Interviewer: The target is a bacterial PilZ domain-containing protein: MNKEHSTYDSSWDEDNEELFDKKYAEWENRNWESWLSQNLTFPFEAKCIEDEEGFGGRKSKKSFGIGHVVTVLSIFEEDDLCGIIIKVREGRKTGYGPLCDFEVASKDDSNYWPVREYVVWFANH

The starting nanobody, numbered sequentially along its chain, is: QLQLVESGGGLVQAGGSMRLSCAASRNTDDYFVGWHRQAPGKQRELVAKILGDFKIYADSVKGRFTISRDNTKNTVYLQMNSLKVEDTAVYYCAATQYPLNAEYWGQGTQVTVSS

All structures and binding effects here are model predictions, and experiments might show otherwise.

What does p.Phe54His do in the binder's CDR2?

Designer: Predicted binding is greatly reduced. Phe54 rests against target Cys82, Ile85, Tyr96, Gly97 and Pro98, whereas the histidine candidate has no reliable pose. A smaller, more polar ring probably suits this largely hydrophobic patch poorly.

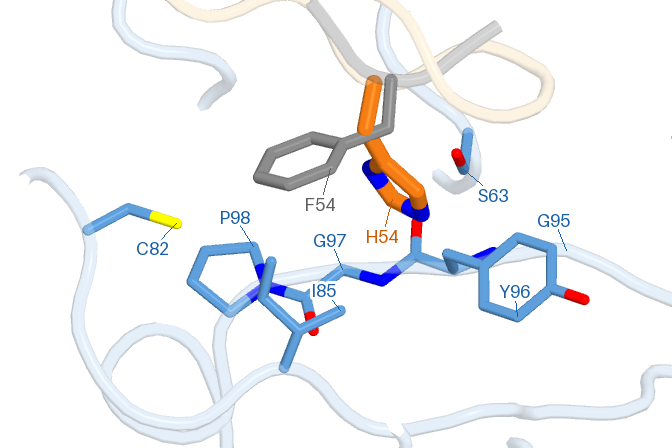
The p.Phe54His mutation overlaid on the earlier pose, with the old side chain gray, the new one orange and target residues, including Cys82, Ile85 and Tyr96, blue. Here and below, any dashes link polar atoms that lie close in one sampled model; the description keeps to bonds found in a majority of the models.

Interviewer: What about p.Phe54Tyr?

Designer: The modelled interaction gets much weaker, and the binder cannot be placed with confidence. Tyrosine only adds a hydroxyl, which may lack room or a hydrogen-bond partner here.

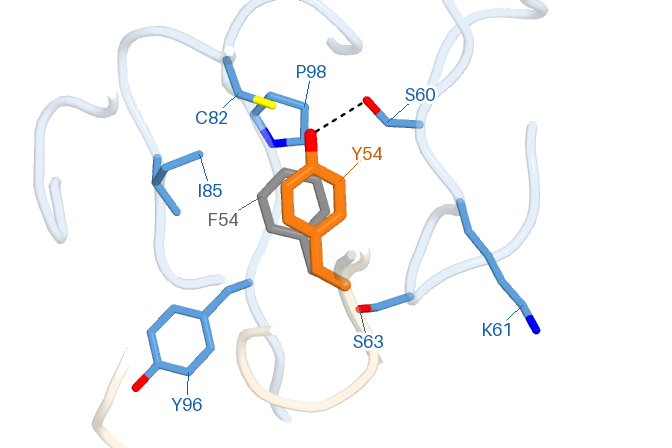
The p.Phe54Tyr mutation near target Cys82, Ile85 and Tyr96.

Interviewer: And p.Asp30Arg, in CDR1?

Designer: It is predicted to weaken binding sharply. Binder Asp30 hydrogen-bonds to target Tyr96. A long, positive arginine could disrupt that bond and repel nearby target Lys87, though there is no dependable pose to check.

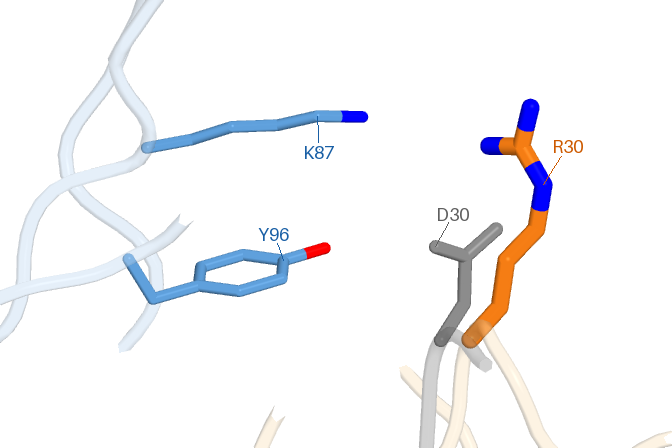
The p.Asp30Arg mutation overlaid on the earlier pose, with target Lys87 and Tyr96.

Interviewer: How does p.Phe32Leu fare in the same loop?

Designer: Predicted binding is reduced, so the start remains the running best. The binder's ring lies against target Phe76, Glu77 and Ile85. Leucine may cover that surface less well, but its placement is uncertain.

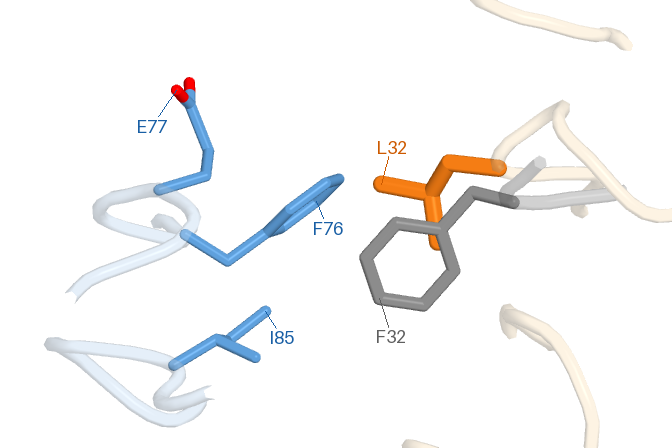
The p.Phe32Leu mutation beside target Phe76, Glu77 and Ile85.

Interviewer: What happens with p.Tyr98Gly in CDR3?

Designer: Predicted binding is greatly improved, making this the running best. Binder Tyr98 hydrogen-bonds to target Glu33 and leans on target Phe76 and Glu77. Glycine instead bonds to Glu77 through its backbone, and binder Pro99 gains contact with Phe76. Removing the bulky ring may let the loop settle against this target strand.

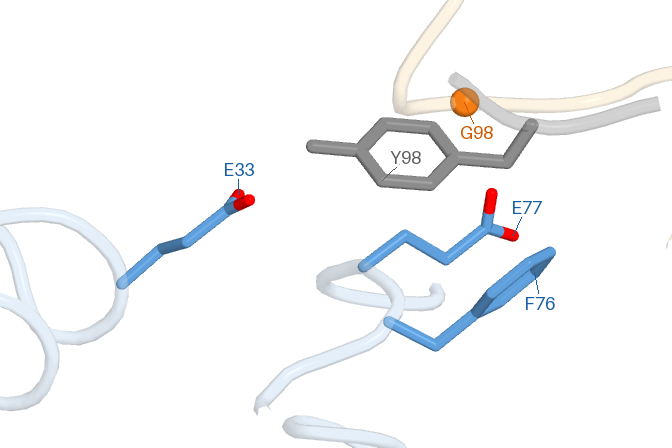
The p.Tyr98Gly mutation with target Glu33, Phe76 and Glu77.

Interviewer: With that glycine carried forward, what does p.Asp53Gln do in CDR2?

Designer: It is computed to be strongly unfavorable, with no trustworthy pose. Binder Asp53 has no consistent target contact at this stage, so the contacts do not explain the loss.

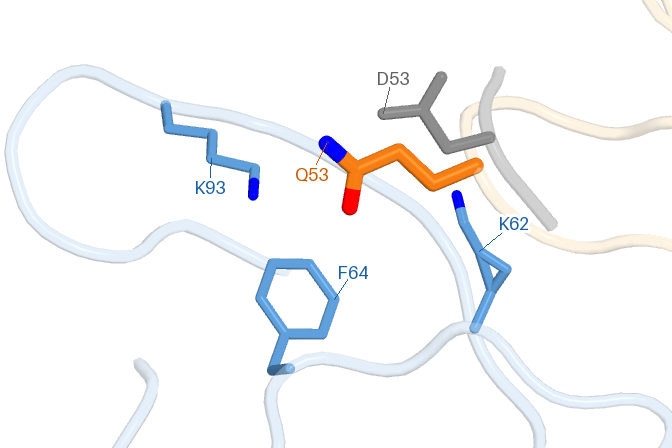
The p.Asp53Gln mutation overlaid on the earlier pose, near target Lys62, Phe64 and Lys93.

Interviewer: And p.Ile56Leu, further along CDR2?

Designer: The modelled interaction gets much weaker. Binder Ile56 touches target Leu81 and Cys82, while leucine keeps only Cys82, and binder Pro99 loses target Phe76. Both side chains are hydrophobic and equal in size, so their branching probably matters.

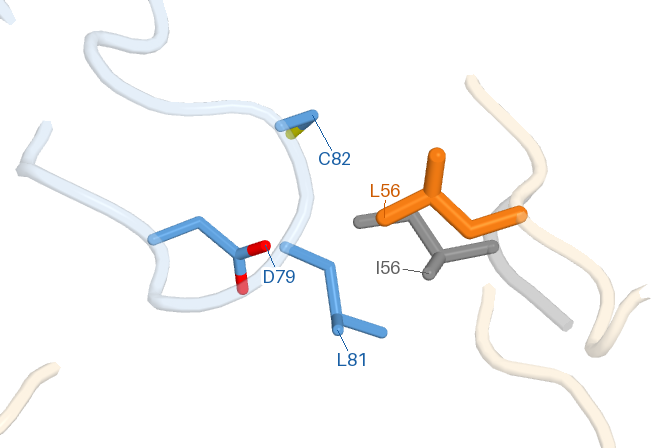
The p.Ile56Leu mutation beside target Asp79, Leu81 and Cys82.

Interviewer: What about combining p.Asp29Pro, p.Asp30Ser, p.Ile56Leu and p.Gly98His?

Designer: Together they are predicted to weaken binding greatly. In the running best, binder Asp29 grazes target Tyr96, Asp30 bonds to it, Ile56 meets target Leu81 and Cys82, and Gly98 bonds to target Glu77. This candidate has no reliable pose for comparison. The leucine is unfavorable alone and may contribute, but the other effects cannot be separated.

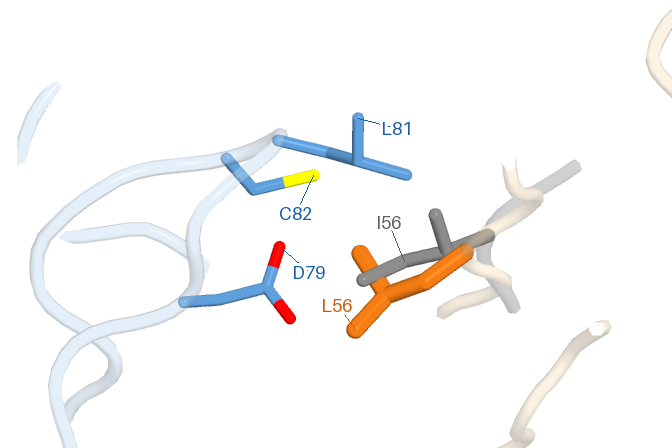
The p.Ile56Leu mutation in the combined candidate, with target Asp79, Leu81 and Cys82.

Interviewer: How does p.Asp53Glu compare with the running best?

Designer: Predicted binding is sharply reduced, and the pose is uncertain. Again, no direct contact explains it. Glutamate keeps the charge yet fares poorly like glutamine, suggesting that the binder loop prefers the shorter aspartate.

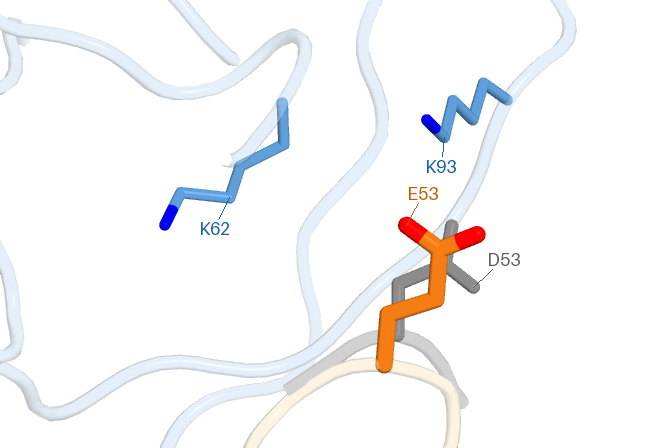
The p.Asp53Glu mutation near target Lys62 and Lys93.

Interviewer: What does p.Pro99Gln do in CDR3?

Designer: Predicted binding is essentially unchanged. Glutamine keeps proline's contact with target Phe76 and adds a hydrogen bond to the backbone of target Ile75. Greater loop flexibility may offset that bond. The running best keeps proline.

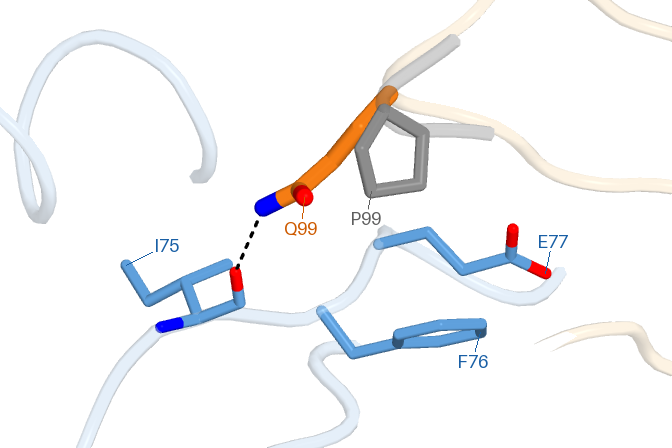
The p.Pro99Gln mutation with target Ile75, Phe76 and Glu77.

Interviewer: And p.Asp30Met?

Designer: It is computed to be highly unfavorable, leaving no convincing pose. Methionine is a poor substitute for aspartate in a hydrogen bond to target Tyr96. Together with the arginine result, this suggests that a short, negative acceptor suits the position.

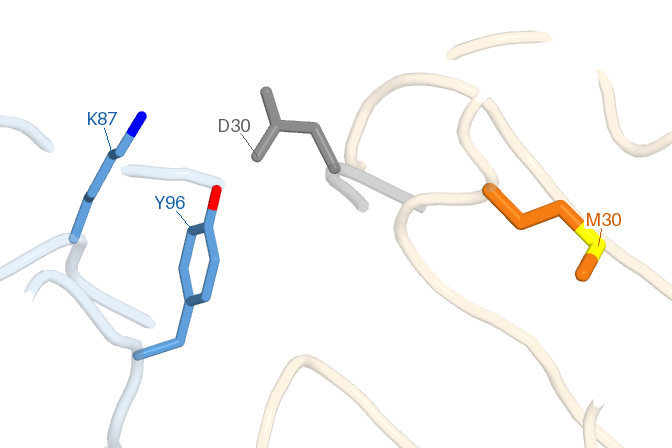
The p.Asp30Met mutation overlaid on the earlier pose, with target Lys87 and Tyr96.

Interviewer: What comes of p.Phe54Ile?

Designer: The modelled interaction gets far weaker. Isoleucine retains target Ile85, Tyr96, Gly97 and Pro98 but loses Cys82. The binder shifts, bringing its Asp53 against target Lys62. Hydrophobicity alone seems insufficient, and phenylalanine's flat shape and reach probably count.

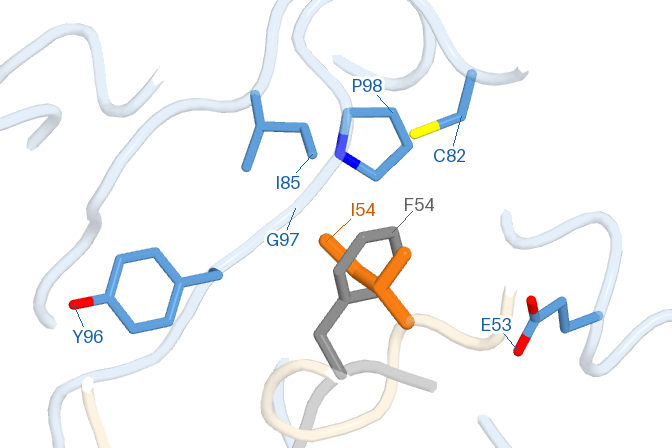
The p.Phe54Ile mutation among target Cys82, Ile85, Tyr96 and Pro98.

Interviewer: How about p.Asp29Trp, p.Phe32Trp, p.Lys49Arg and p.Gly98Lys together?

Designer: This set is predicted to strengthen binding and becomes the running best. Binder Trp29 brushes target Thr94 as well as Tyr96. Trp32 hydrogen-bonds to target Glu77, as its ring NH allows, replacing phenylalanine's packing against Phe76 and Glu77. Arg49 preserves the salt bridge to target Asp79, while Lys98 gives up glycine's backbone bond and only skims target Phe76 and Glu77.

The pose moves, adding salt bridges from binder Asp30 to target Lys87 and from binder Asp53 to target Lys93. Binder Ile56 loses target Leu81, and binder Pro99 loses target Phef76. The new polar contacts may outweigh those losses, but no single mutation can take the credit.

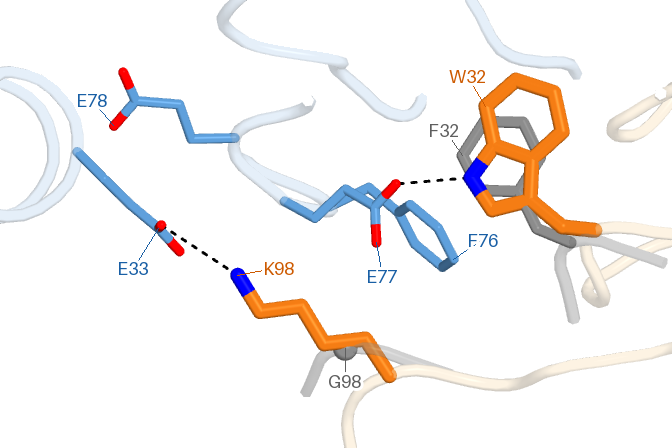
The p.Phe32Trp and p.Gly98Lys mutations with target Glu33, Phe76, Glu77 and Glu78.

Interviewer: From there, what do p.Trp29Asp, p.Trp32Leu, p.Phe54Leu and p.Lys98Tyr do?

Designer: Predicted binding is greatly reduced. Binder Asp29 lacks tryptophan's light contacts, and Leu32 loses the bond to target Glu77. Leu54 trades target Cys82 and Pro98 for Ile85 and Tyr96. As the binder shifts, its Asp30 loses its bonds to target Lys87 and Tyr96.

Binder Tyr98 does pack against target Phe76 and Glu77, bonding to the latter, and binder Leu46 and Ile56 reach target Leu81. These gains apparently cannot compensate.

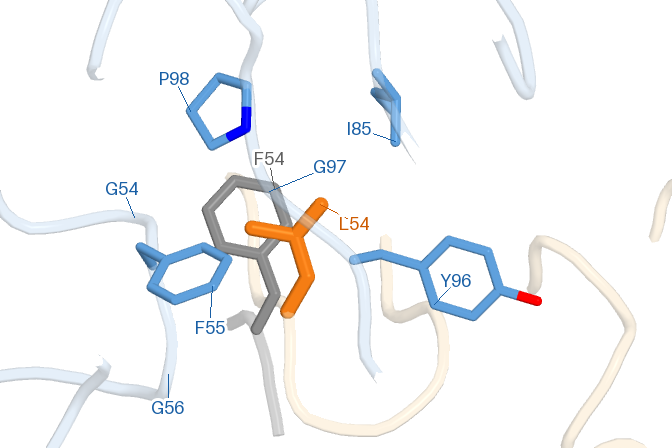
The p.Phe54Leu mutation near target Ile85, Tyr96 and Gly97.

Interviewer: And p.Asp30Glu, p.Arg49Lys, p.Phe54Leu and p.Lys98Pro?

Designer: The combination is computed to be unfavorable. Binder Glu30 keeps the salt bridge to target Lys87 but loses Tyr96, and Lys49 still pairs with target Asp79. The new proline sits more firmly against target Phe76 and Glu77 than lysine does. However, binder Leu54 only grazes its patch, and the altered pose separates binder Asp53 from target Lys93. Losing phenylalanine plausibly contributes, though this candidate does not isolate it.

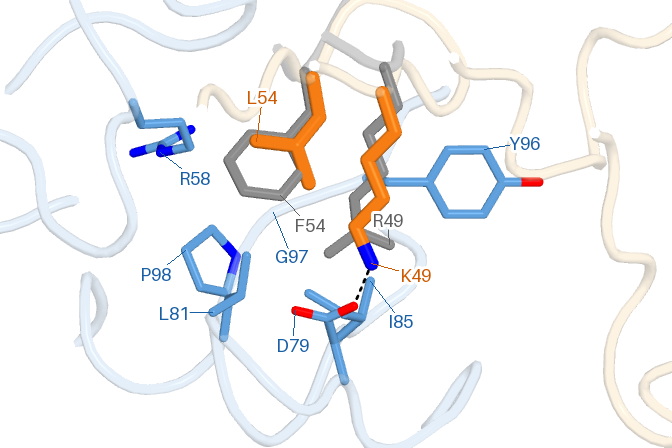
The p.Phe54Leu and p.Arg49Lys mutations with target Asp79, Leu81, Ile85 and Tyr96.

Interviewer: What does p.Gln97Asn do in CDR3?

Designer: The modelled interaction gets stronger, and the mutation is kept. Binder Gln97 has no lasting target contact, whereas asparagine nestles against target Phe76. Binder Lys98 now bonds to the backbone of target Glu78, and binder Pro99 meets target Phe76 and Glu77, although binder Asp30 loses its bridge to target Lys87. The shorter side chain may help the whole loop fit.

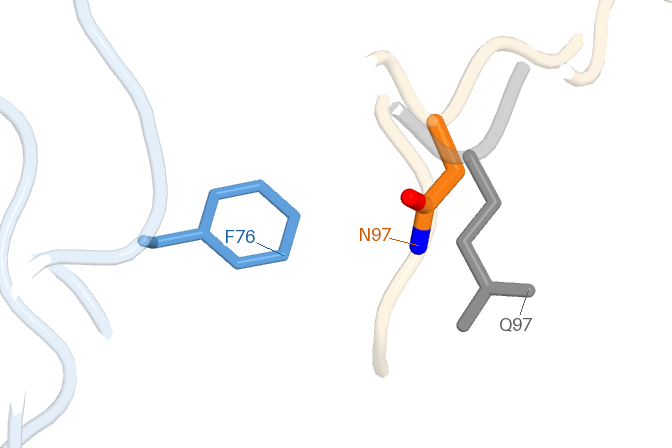
The p.Gln97Asn mutation beside target Phe76.

Interviewer: Which candidate is best overall?

Designer: That one, with predicted binding greatly improved over the start and a confidently modelled interface. It carries p.Asp29Trp, p.Phe32Trp, p.Lys49Arg, p.Gln97Asn and p.Tyr98Lys: QLQLVESGGGLVQAGGSMRLSCAASRNTWDYWVGWHRQAPGKQRELVARILGDFKIYADSVKGRFTISRDNTKNTVYLQMNSLKVEDTAVYYCAATNKPLNAEYWGQGTQVTVSS

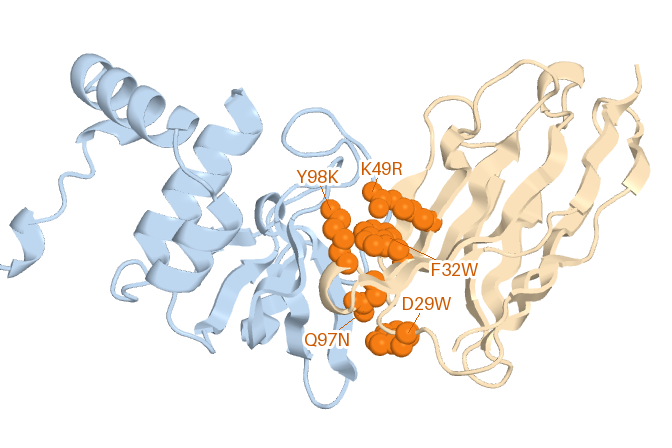
The final complex, with the target pale blue, the binder pale orange and side chains that differ from the start as orange spheres.

Interviewer: What does this target want from a binder?

Designer: The predictions favor a hydrophobic CDR2 face, with Phe54 against target Cys82, Gly97 and Pro98, and Ile56 against target Cys82. Binder Leu51, never varied, touches target Phe76 and Tyr96.

Around that face they favor polar partners: binder Asp30 for target Tyr96, Trp32 for target Glu77, a positive residue at 49 for target Asp79, and Asp53 for target Lys93, which binder Trp29 also touches. The two tryptophans, Arg49 and Lys98 are supported only as a group. In CDR3, they favor Asn97, Lys98 and Pro99 lying along target Phe76 to Glu78.

They argue against tyrosine at binder position 98, leucine at 32 or 56, longer side chains at 30 or 53, and every tested replacement of Phe54. Even conservative swaps can cost much predicted binding, so shape needs as much care as charge and hydrophobicity.